The target is an ABM domain-containing protein.

Target sequence: MAETLEITTLRPAAGRTAKDFVEANADINAYLQRQPGFLWRRIVGTNDGRIIDIVAYDSLPHARAGAAGITGEMADSPVHATIDHDSVDWQITTALQYRM

Starting antibody Fv, with VH and VL each numbered sequentially: VH: EVQLVESGGGLVKPGGSLKLSCAASGFTISSYEMSWVRQTPEKRLEWVAMIEGDEGYTYYPDSVKGRFTISRDNAKNTLYLQMSSLRSEDTAMYYCARSLGPNVLAYWGQGTLVTVSA VL: DIQMTQSPASQSASLGESVTITCLASQTIYKQLAWYQQKPGKSPQLLIYAAKNLMDGVPSRFSGSGSGTKFSFKISSLQAEDFVSYYCQQSRVIPITFGGGTKLEIK

Predicted structure:
Amino acid sequence: MAETLEITTLRPAAGRTAKDFVEANADINAYLQRQPGFLWRRIVGTNDGRIIDIVAYDSLPHARAGAAGITGEMADSPVHATIDHDSVDWQITTALQYRM
Amino acid sequence: EVQLVESGGGLVKPGGSLKLSCAASGFTISSYEMSWVRQTPEKRLEWVAMIEGDEGYTYYPDSVKGRFTISRDNAKNTLYLQMSSLRSEDTAMYYCARSLGPNVLAYWGQGTLVTVSA
Amino acid sequence: DIQMTQSPASQSASLGESVTITCLASQTIYKQLAWYQQKPGKSPQLLIYAAKNLMDGVPSRFSGSGSGTKFSFKISSLQAEDFVSYYCQQSRVIPITFGGGTKLEIK
Repeated sequence: MAETLEITTLRPAAGRTAKDFVEANADINAYLQRQPGFLWRRIVGTNDGRIIDIVAYDSLPHARAGAAGITGEMADSPVHATIDHDSVDWQITTALQYRM
Repeated sequence: EVQLVESGGGLVKPGGSLKLSCAASGFTISSYEMSWVRQTPEKRLEWVAMIEGDEGYTYYPDSVKGRFTISRDNAKNTLYLQMSSLRSEDTAMYYCARSLGPNVLAYWGQGTLVTVSA
Repeated sequence: DIQMTQSPASQSASLGESVTITCLASQTIYKQLAWYQQKPGKSPQLLIYAAKNLMDGVPSRFSGSGSGTKFSFKISSLQAEDFVSYYCQQSRVIPITFGGGTKLEIK
């Protein structure tokens, strides 16, 4: 089964930190747990201060629906104030190889 | 060079059906996200269908869901739009488009006109 | 669904002037916004993607800015061929939605 990954690369908003972003995700984590096809999430930091937020789904339609709700149903989430929206690079991908 | 050529437009009465074609060249259609977008006489642009590359998942707005079907024939490198239960508000120029990444419509054909009139 | 509100619907200007067109999104789309030009009788052409990135071959007098919910498209030093129509489009979610368009007319 090929996982579909939604990959979002971003920087924290001015005056905010990666810790602020992570702490602001409580409602988003709950939202993701109830999304059809949600598999797992990883939030990682890079040496140059970017955040890479990876959400895995079991299919492309489920990934698109899950991503849409982050800025739709969850538009009032405090997470959005922690993000520099100008910095956001969004991709939706399919795994070419999966090895455990 | 990427090229998209639509055909199959014409005059049809309400309740009728029509199948549009989009012949693609310069790329393999099954590897890309492809869409149909229409432009009404009032010049509004409305997306009406999308098919994903590879597995071919399809998506539609509510305005056409159940009436329009996007499909492709990989051997002919051709995209299709089957339209049924046509209404006067479906009158538009219909374009096919290939995306540059998700949802960004980079390459467009010249369009084919569909007129729905009694 | 994301509503895109584009303004103005029409704008008059003279050669050499600058104009700015605005699009407002009903919710954040980060920077996932595209701008299209459409000449009379032709299909739309993508000019800008991801709010700010010009497609190859697009003259540098065209620019885009903005993120979140408010976006701008600017043409500096208007040329005769620029007096055509322009559309914004959010690329964040399905259904894909467009602004209502702006027709730019020569004074």

All structures and binding outcomes below come from computation, and none has been measured.

## Variant 1: VH 57 and 59

VH Y57I with Y59G gives a large predicted loss against the starting design, the initial baseline. In that design, these CDR-H2 tyrosines lie along a target helix, Tyr57 against Leu60 and Pro61, and Tyr59 against Pro61 and Arg64. The variant cannot be placed reliably, plausibly because isoleucine and glycine leave too little surface to cover the helix.

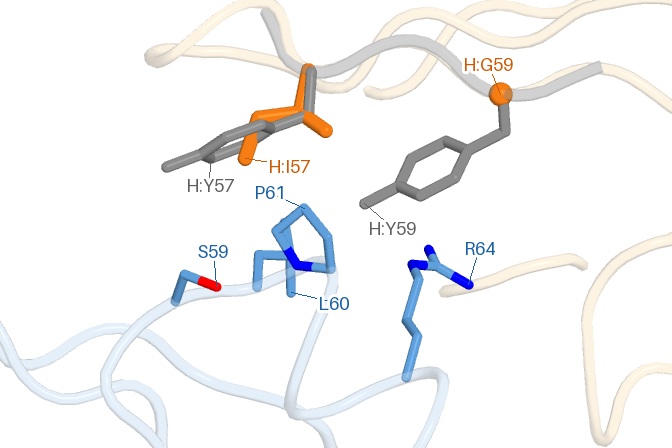
VH Y57I and Y59G on the baseline pose near target Leu60, Pro61 and Arg64, with old side chains gray, new ones orange and target residues blue. The close-ups each come from a single predicted structure, whose polar contacts are dashed; the text follows the consensus of the predictions, so the two can differ.

## Variant 2: VH 100 and 103

VH L100I with N103S, both in CDR-H3, reduces predicted binding. Position 100 has no persistent target contact either way, and Ser103 retains the hydrogen bond to target Arg64. Elsewhere, VL Arg92 loses its hydrogen bond to target Thr71, which may matter, although it gains contact with Ala67 and Trp90, and VL Lys31 settles against target Asp86.

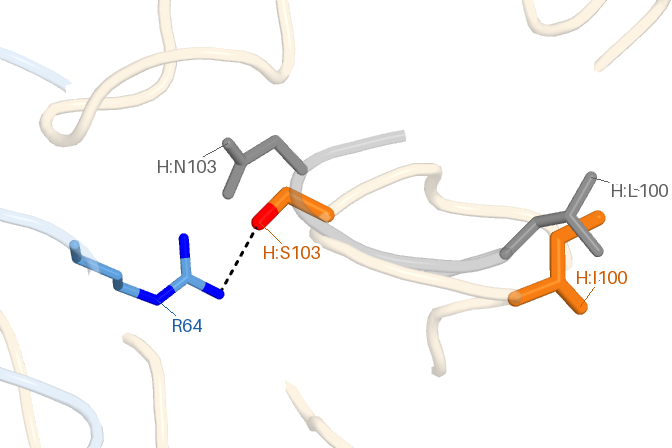
VH L100I and N103S with target Arg64.

## Variant 3: VL 28 and 31

With VL T28S and K31S in CDR-L1, the design is far less likely to bind, by the model. Baseline Thr28 rests against target Thr71 and His85 and hydrogen-bonds to His85, while Lys31 only grazes His85, Asp86 and Val88. No dependable complex emerges. Serine keeps the hydroxyl of Thr28, so the missing methyl group or the shortened position 31 may be responsible.

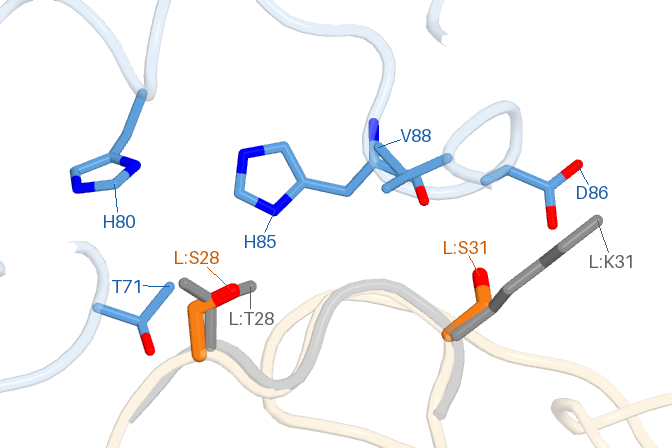
VL T28S and K31S on the baseline pose near target Thr71, His85 and Asp86.

## Variant 4: VH 57 and VL 30

VH Y57H with VL Y30F is predicted to weaken binding greatly. Histidine offers a smaller, more polar ring to target Leu60 and Pro61. Phenylalanine removes the hydroxyl from VL Tyr30, which contacts target Thr71, His85 and Val88. The binding geometry becomes uncertain, and this variant alone cannot separate the changes.

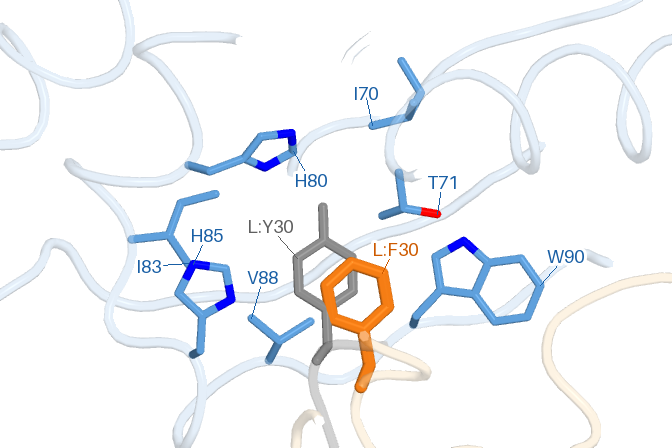
VL Y30F with target Thr71, His85 and Val88.

## Variant 5: VH 59 and VL 28

Predicted binding is reduced by VH Y59A with VL T28V. Ala59 no longer holds the tyrosine's contacts with target Pro61 and Arg64. Val28, similar in shape to threonine, still meets target Thr71 and His85 but cannot hydrogen-bond to His85. Either loss could outweigh a new contact between VL Lys31 and target Asp86.

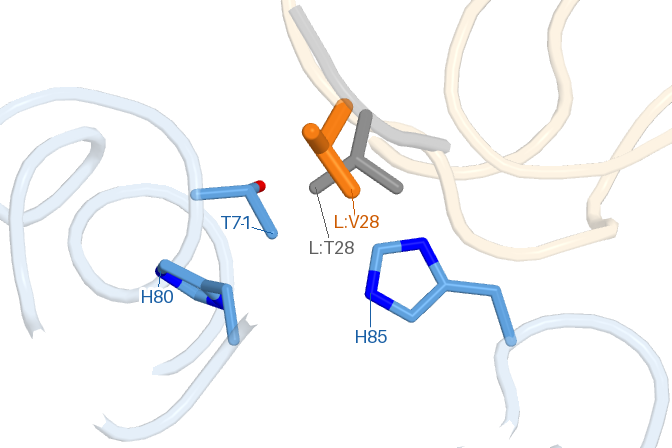
VL T28V with target Thr71 and His85.

## Variant 6: VH 102 and VL 31

VH P102A with VL K31L produces a large predicted loss. Baseline Pro102 sits against target Trp90 and probably stiffens CDR-H3, roles that alanine would fill less well. Leu31 removes a positive charge near target Asp86. Without a reliable model of the complex, both explanations remain tentative.

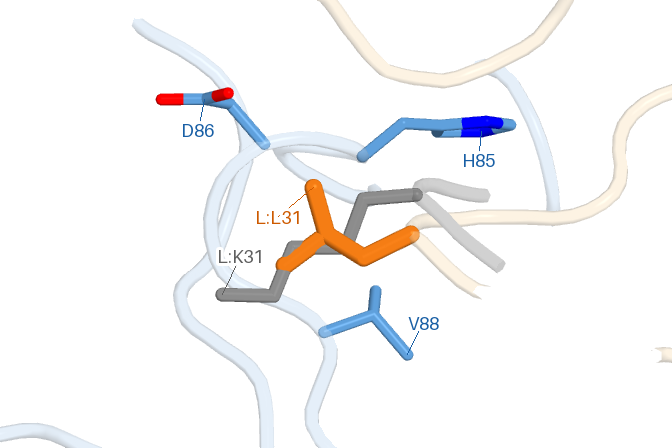
VL K31L with target His85, Asp86 and Val88.

## Variant 7: VH 102 and VL 92

VH P102W with VL R92Y is predicted to be very harmful. In the baseline, Arg92 of CDR-L3 hydrogen-bonds to target Thr71 and the backbone of Ala67. Tyrosine is unlikely to reproduce that arrangement, and tryptophan may crowd the space proline occupies beside target Trp90. The variant finds no convincing placement.

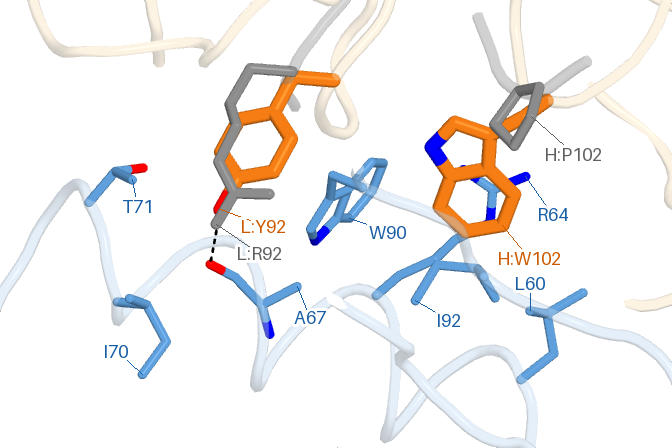
VH P102W and VL R92Y with target Ala67, Thr71 and Trp90.

## Variant 8: VH 52 and VL 30

VH E52D with VL Y30W leaves predicted binding essentially unchanged, so the baseline stays. The shorter Asp52 preserves both the salt bridge to target Arg64 and the contact with Leu60. Trp30 keeps the tyrosine's partners and extends to target Thr8 and Trp90, while the hydrogen bond from VL Gln27 moves from the target backbone at Gly72 to Thr71. The wider contact brings no evident net benefit.

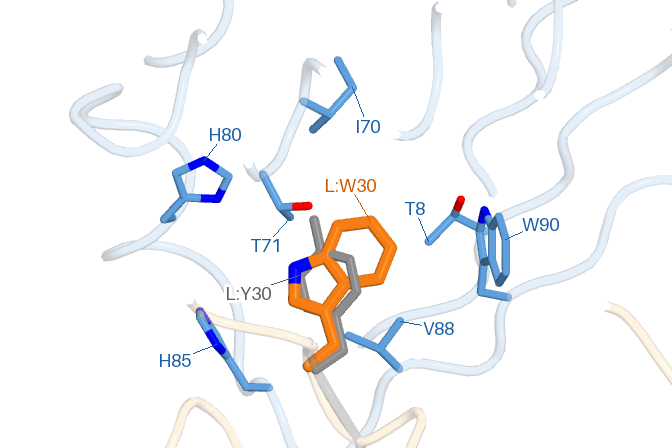
VL Y30W with target Thr8, Thr71, His85, Val88 and Trp90.

## Variant 9: VL 28 and 31

VL T28N with K31T is less likely to bind, by the model. Asn28 touches target Thr71 and forms a backbone hydrogen bond with it, but gives up His85. Thr31 meets target Asp86 and hydrogen-bonds to the Val88 backbone. The new bonds apparently do not make up for losing the His85 interaction or the lysine's charge.

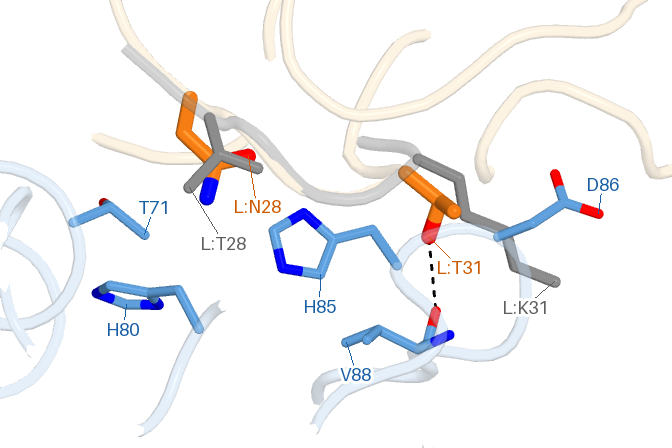
VL T28N and K31T with target Thr71, His85, Asp86 and Val88.

## Variant 10: VH 57 and VL 28

A large predicted loss follows VH Y57D with VL T28A. Aspartate puts a charge where a ring covered the nonpolar target residues Leu60 and Pro61, and alanine lacks the hydroxyl that bonded to target His85. The complex is poorly defined, consistent with disruption at either site.

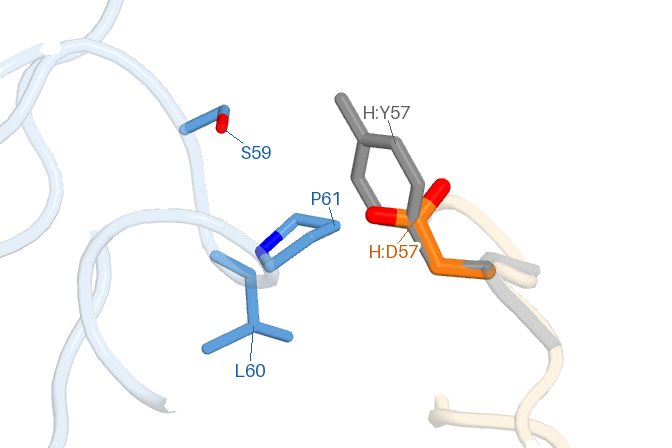
VH Y57D on the baseline pose near target Ser59, Leu60 and Pro61.

## Variant 11: VH 52 and VL 94

VH E52D with VL I94V is predicted to be harmless but no real improvement, and is not kept. Asp52 again holds target Leu60 and Arg64, whereas the smaller Val94 in CDR-L3 only brushes Arg64, which isoleucine lay against. VL Lys31 gains contact with target Asp86, and VL Gln27 again switches to the Thr71 backbone. These small shifts may offset one another.

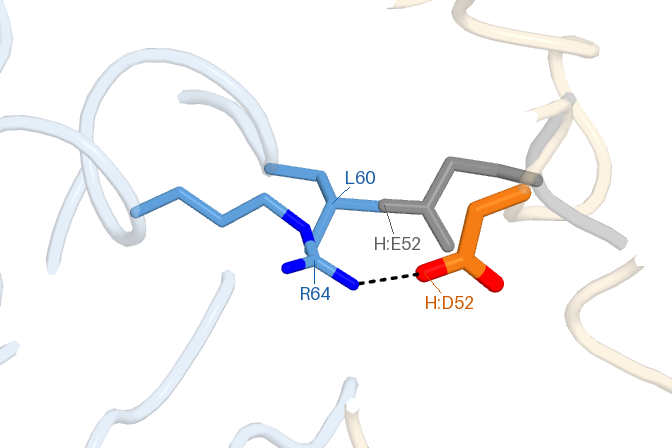
VH E52D with target Leu60 and Arg64.

## Variant 12: VH 57 and 59

VH Y57F with Y59L sharply reduces predicted binding. Both replacements are hydrophobic, yet the model no longer settles on a position for the antibody. Nonpolar character alone thus seems insufficient along target Leu60, Pro61 and Arg64, where the ring at 59 or either tyrosine hydroxyl may matter.

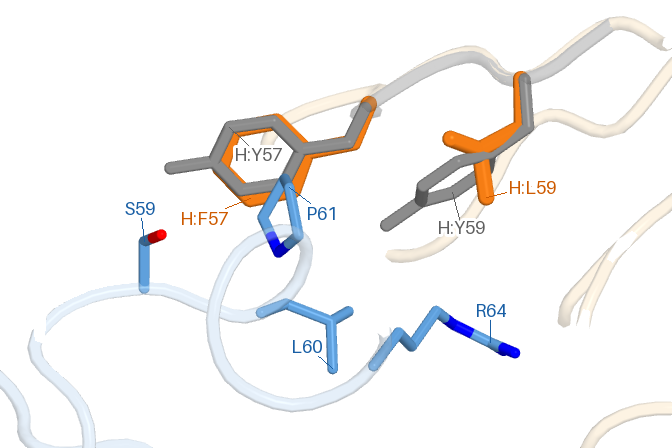
VH Y57F and Y59L on the baseline pose near target Leu60, Pro61 and Arg64.

## Variant 13: VL 30 and 92

VL Y30R with R92I is predicted to weaken binding severely, leaving no trustworthy complex. Arg30 substitutes a flexible, charged chain for the ring against target Thr71, His85 and Val88. The Ile92 side chain cannot donate hydrogen bonds to target Ala67 or Thr71. Both changes plausibly loosen the hold around Thr71.

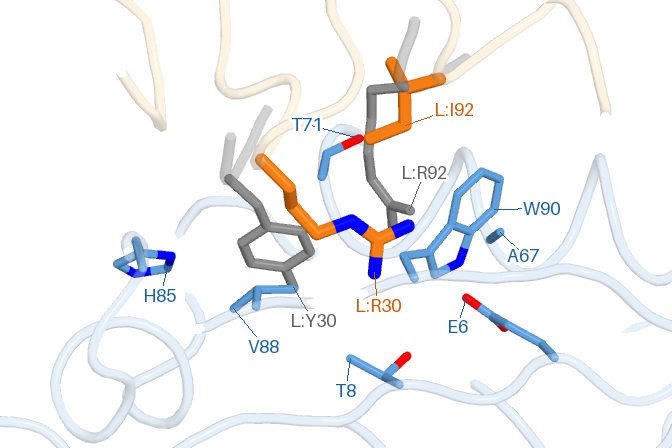
VL Y30R and R92I with target Ala67, Thr71, His85 and Val88.

## Variant 14: VL 28 and 92

The combination of VL T28Y and R92Y is far less likely to bind, by the model. Its placement is unresolved, but Tyr28 may be too bulky for the threonine's site against target Thr71 and His85. R92Y is shared with variant 7, which casts suspicion on replacing the arginine without isolating its effect.

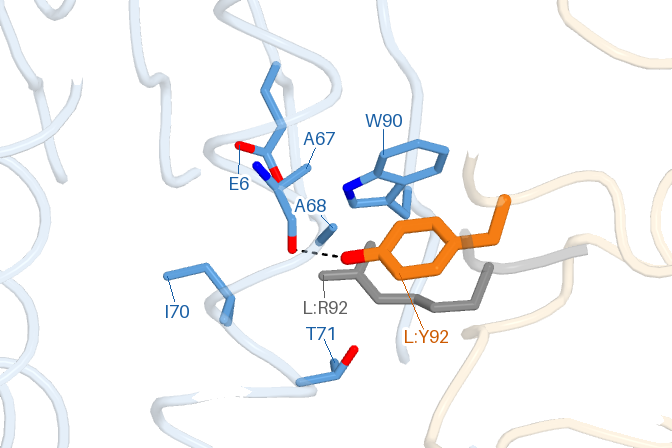
VL R92Y with target Ala67, Thr71 and Trp90.

## Variant 15: VH 52 and VL 28

For VH E52L with VL T28H, the predicted loss is large. Leucine could still touch target Leu60 but cannot form the salt bridge to Arg64, and histidine may fit poorly where the compact Thr28 met target His85. No reliable geometry is available to distinguish these effects.

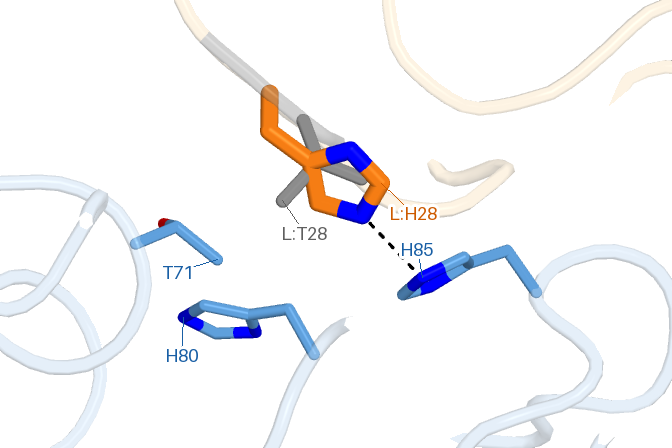
VL T28H with target Thr71, His80 and His85.

## Variant 16: VH 52 and VL 31

VH E52V with VL K31Y is predicted to be strongly harmful, and the interface is again uncertain. Valine removes the acid paired with target Arg64, while tyrosine replaces the lysine near target Asp86 with an uncharged ring. Together with variant 15, this suggests that VH 52 needs its negative charge.

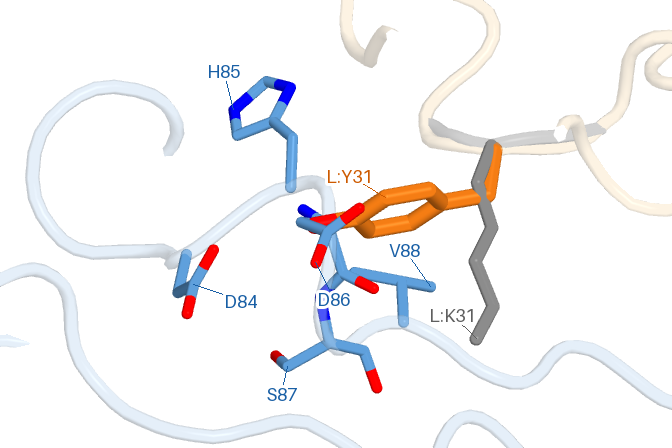
VL K31Y on the baseline pose near target His85, Asp86 and Val88.

## Variant 17: VH 52 and VL 30

VH E52D with VL Y30F improves predicted binding and becomes the baseline. Asp52 retains target Leu60 and the Arg64 salt bridge, and Phe30 retains target Thr71, His85 and Val88, so the contacts do not explain the gain. The Tyr30 hydroxyl appears dispensable here, which points to VH Y57H as the likelier liability in variant 4.

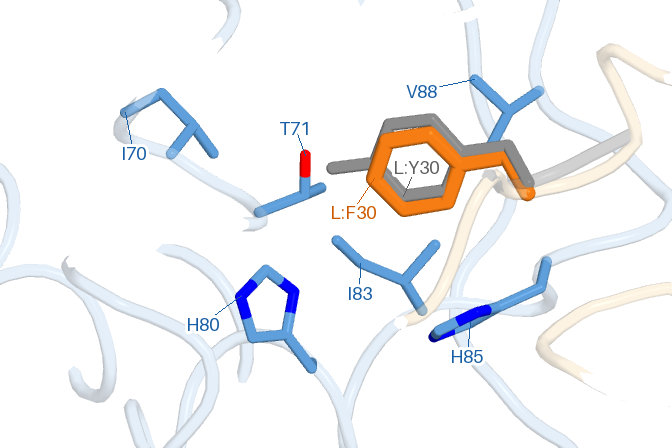
VL Y30F with target Thr71, His85 and Val88.

## Variant 18: VL 93 and 94

VL V93A with I94L, added to the new baseline, gives a predicted gain and is kept. Ala93 still meets target Ala68, and Leu94 still lies against Arg64. The VL Gln27 hydrogen bond moves to the target Thr71 backbone, but it also did so without benefit in variants 8 and 11. A better fit of CDR-L3 along the helix is possible, though neither change can be credited alone.

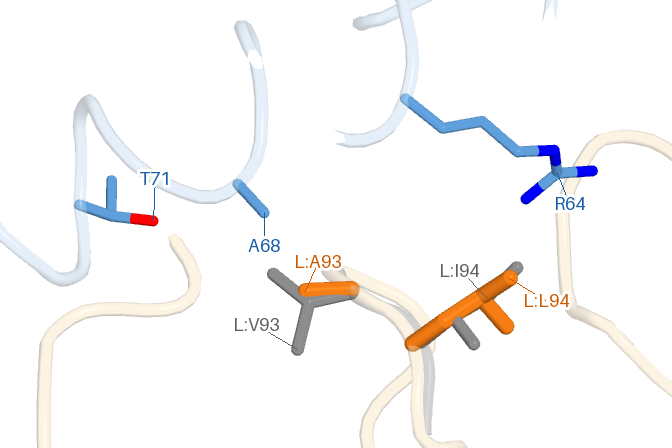
VL V93A and I94L with target Arg64, Ala68 and Thr71.

## Final design and target preferences

Variant 18 is the best overall, carrying VH E52D and VL Y30F, V93A and I94L. Its interface is modelled with confidence, and it is predicted to bind far better than the starting design.

Final sequences: VH: EVQLVESGGGLVKPGGSLKLSCAASGFTISSYEMSWVRQTPEKRLEWVAMIDGDEGYTYYPDSVKGRFTISRDNAKNTLYLQMSSLRSEDTAMYYCARSLGPNVLAYWGQGTLVTVSA VL: DIQMTQSPASQSASLGESVTITCLASQTIFKQLAWYQQKPGKSPQLLIYAAKNLMDGVPSRFSGSGSGTKFSFKISSLQAEDFVSYYCQQSRALPITFGGGTKLEIK

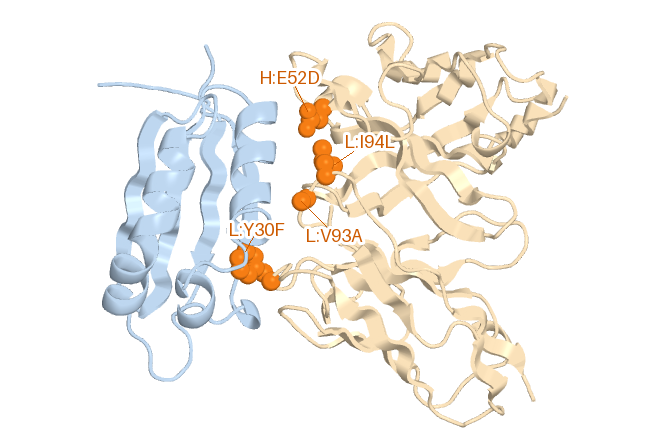
The final complex, with the target pale blue, the binder pale orange and side chains that differ from the start as orange spheres.

The predictions favor surrounding target Arg64 with acids at VH 33 and 52, a hydrogen bond from VH Asn103 and a leucine at VL 94. They favor tyrosines at VH 57 and 59 over target Leu60 and Pro61, with VH Pro102 and VL Gln32 against target Trp90.

Around target Thr71 and His85, the preferred set is VL Thr28 for compact shape and hydrogen bonding, an aromatic VL 30, best as phenylalanine, and VL Arg92 for its bonds to Ala67 and Thr71. A small VL 93 suits target Ala68. VL Lys52 pairs with target Asp86, and framework VL Ser67 touches His85 and Asp86, though neither was varied.

Since every change was tested in a pair, individual effects remain inferred. Even so, the predictions argue against removing the charge at VH 52 or replacing VH Tyr57, Tyr59 or Pro102, or VL Thr28, Lys31 or Arg92. They favor modest adjustments that preserve existing interactions over simply adding contacts.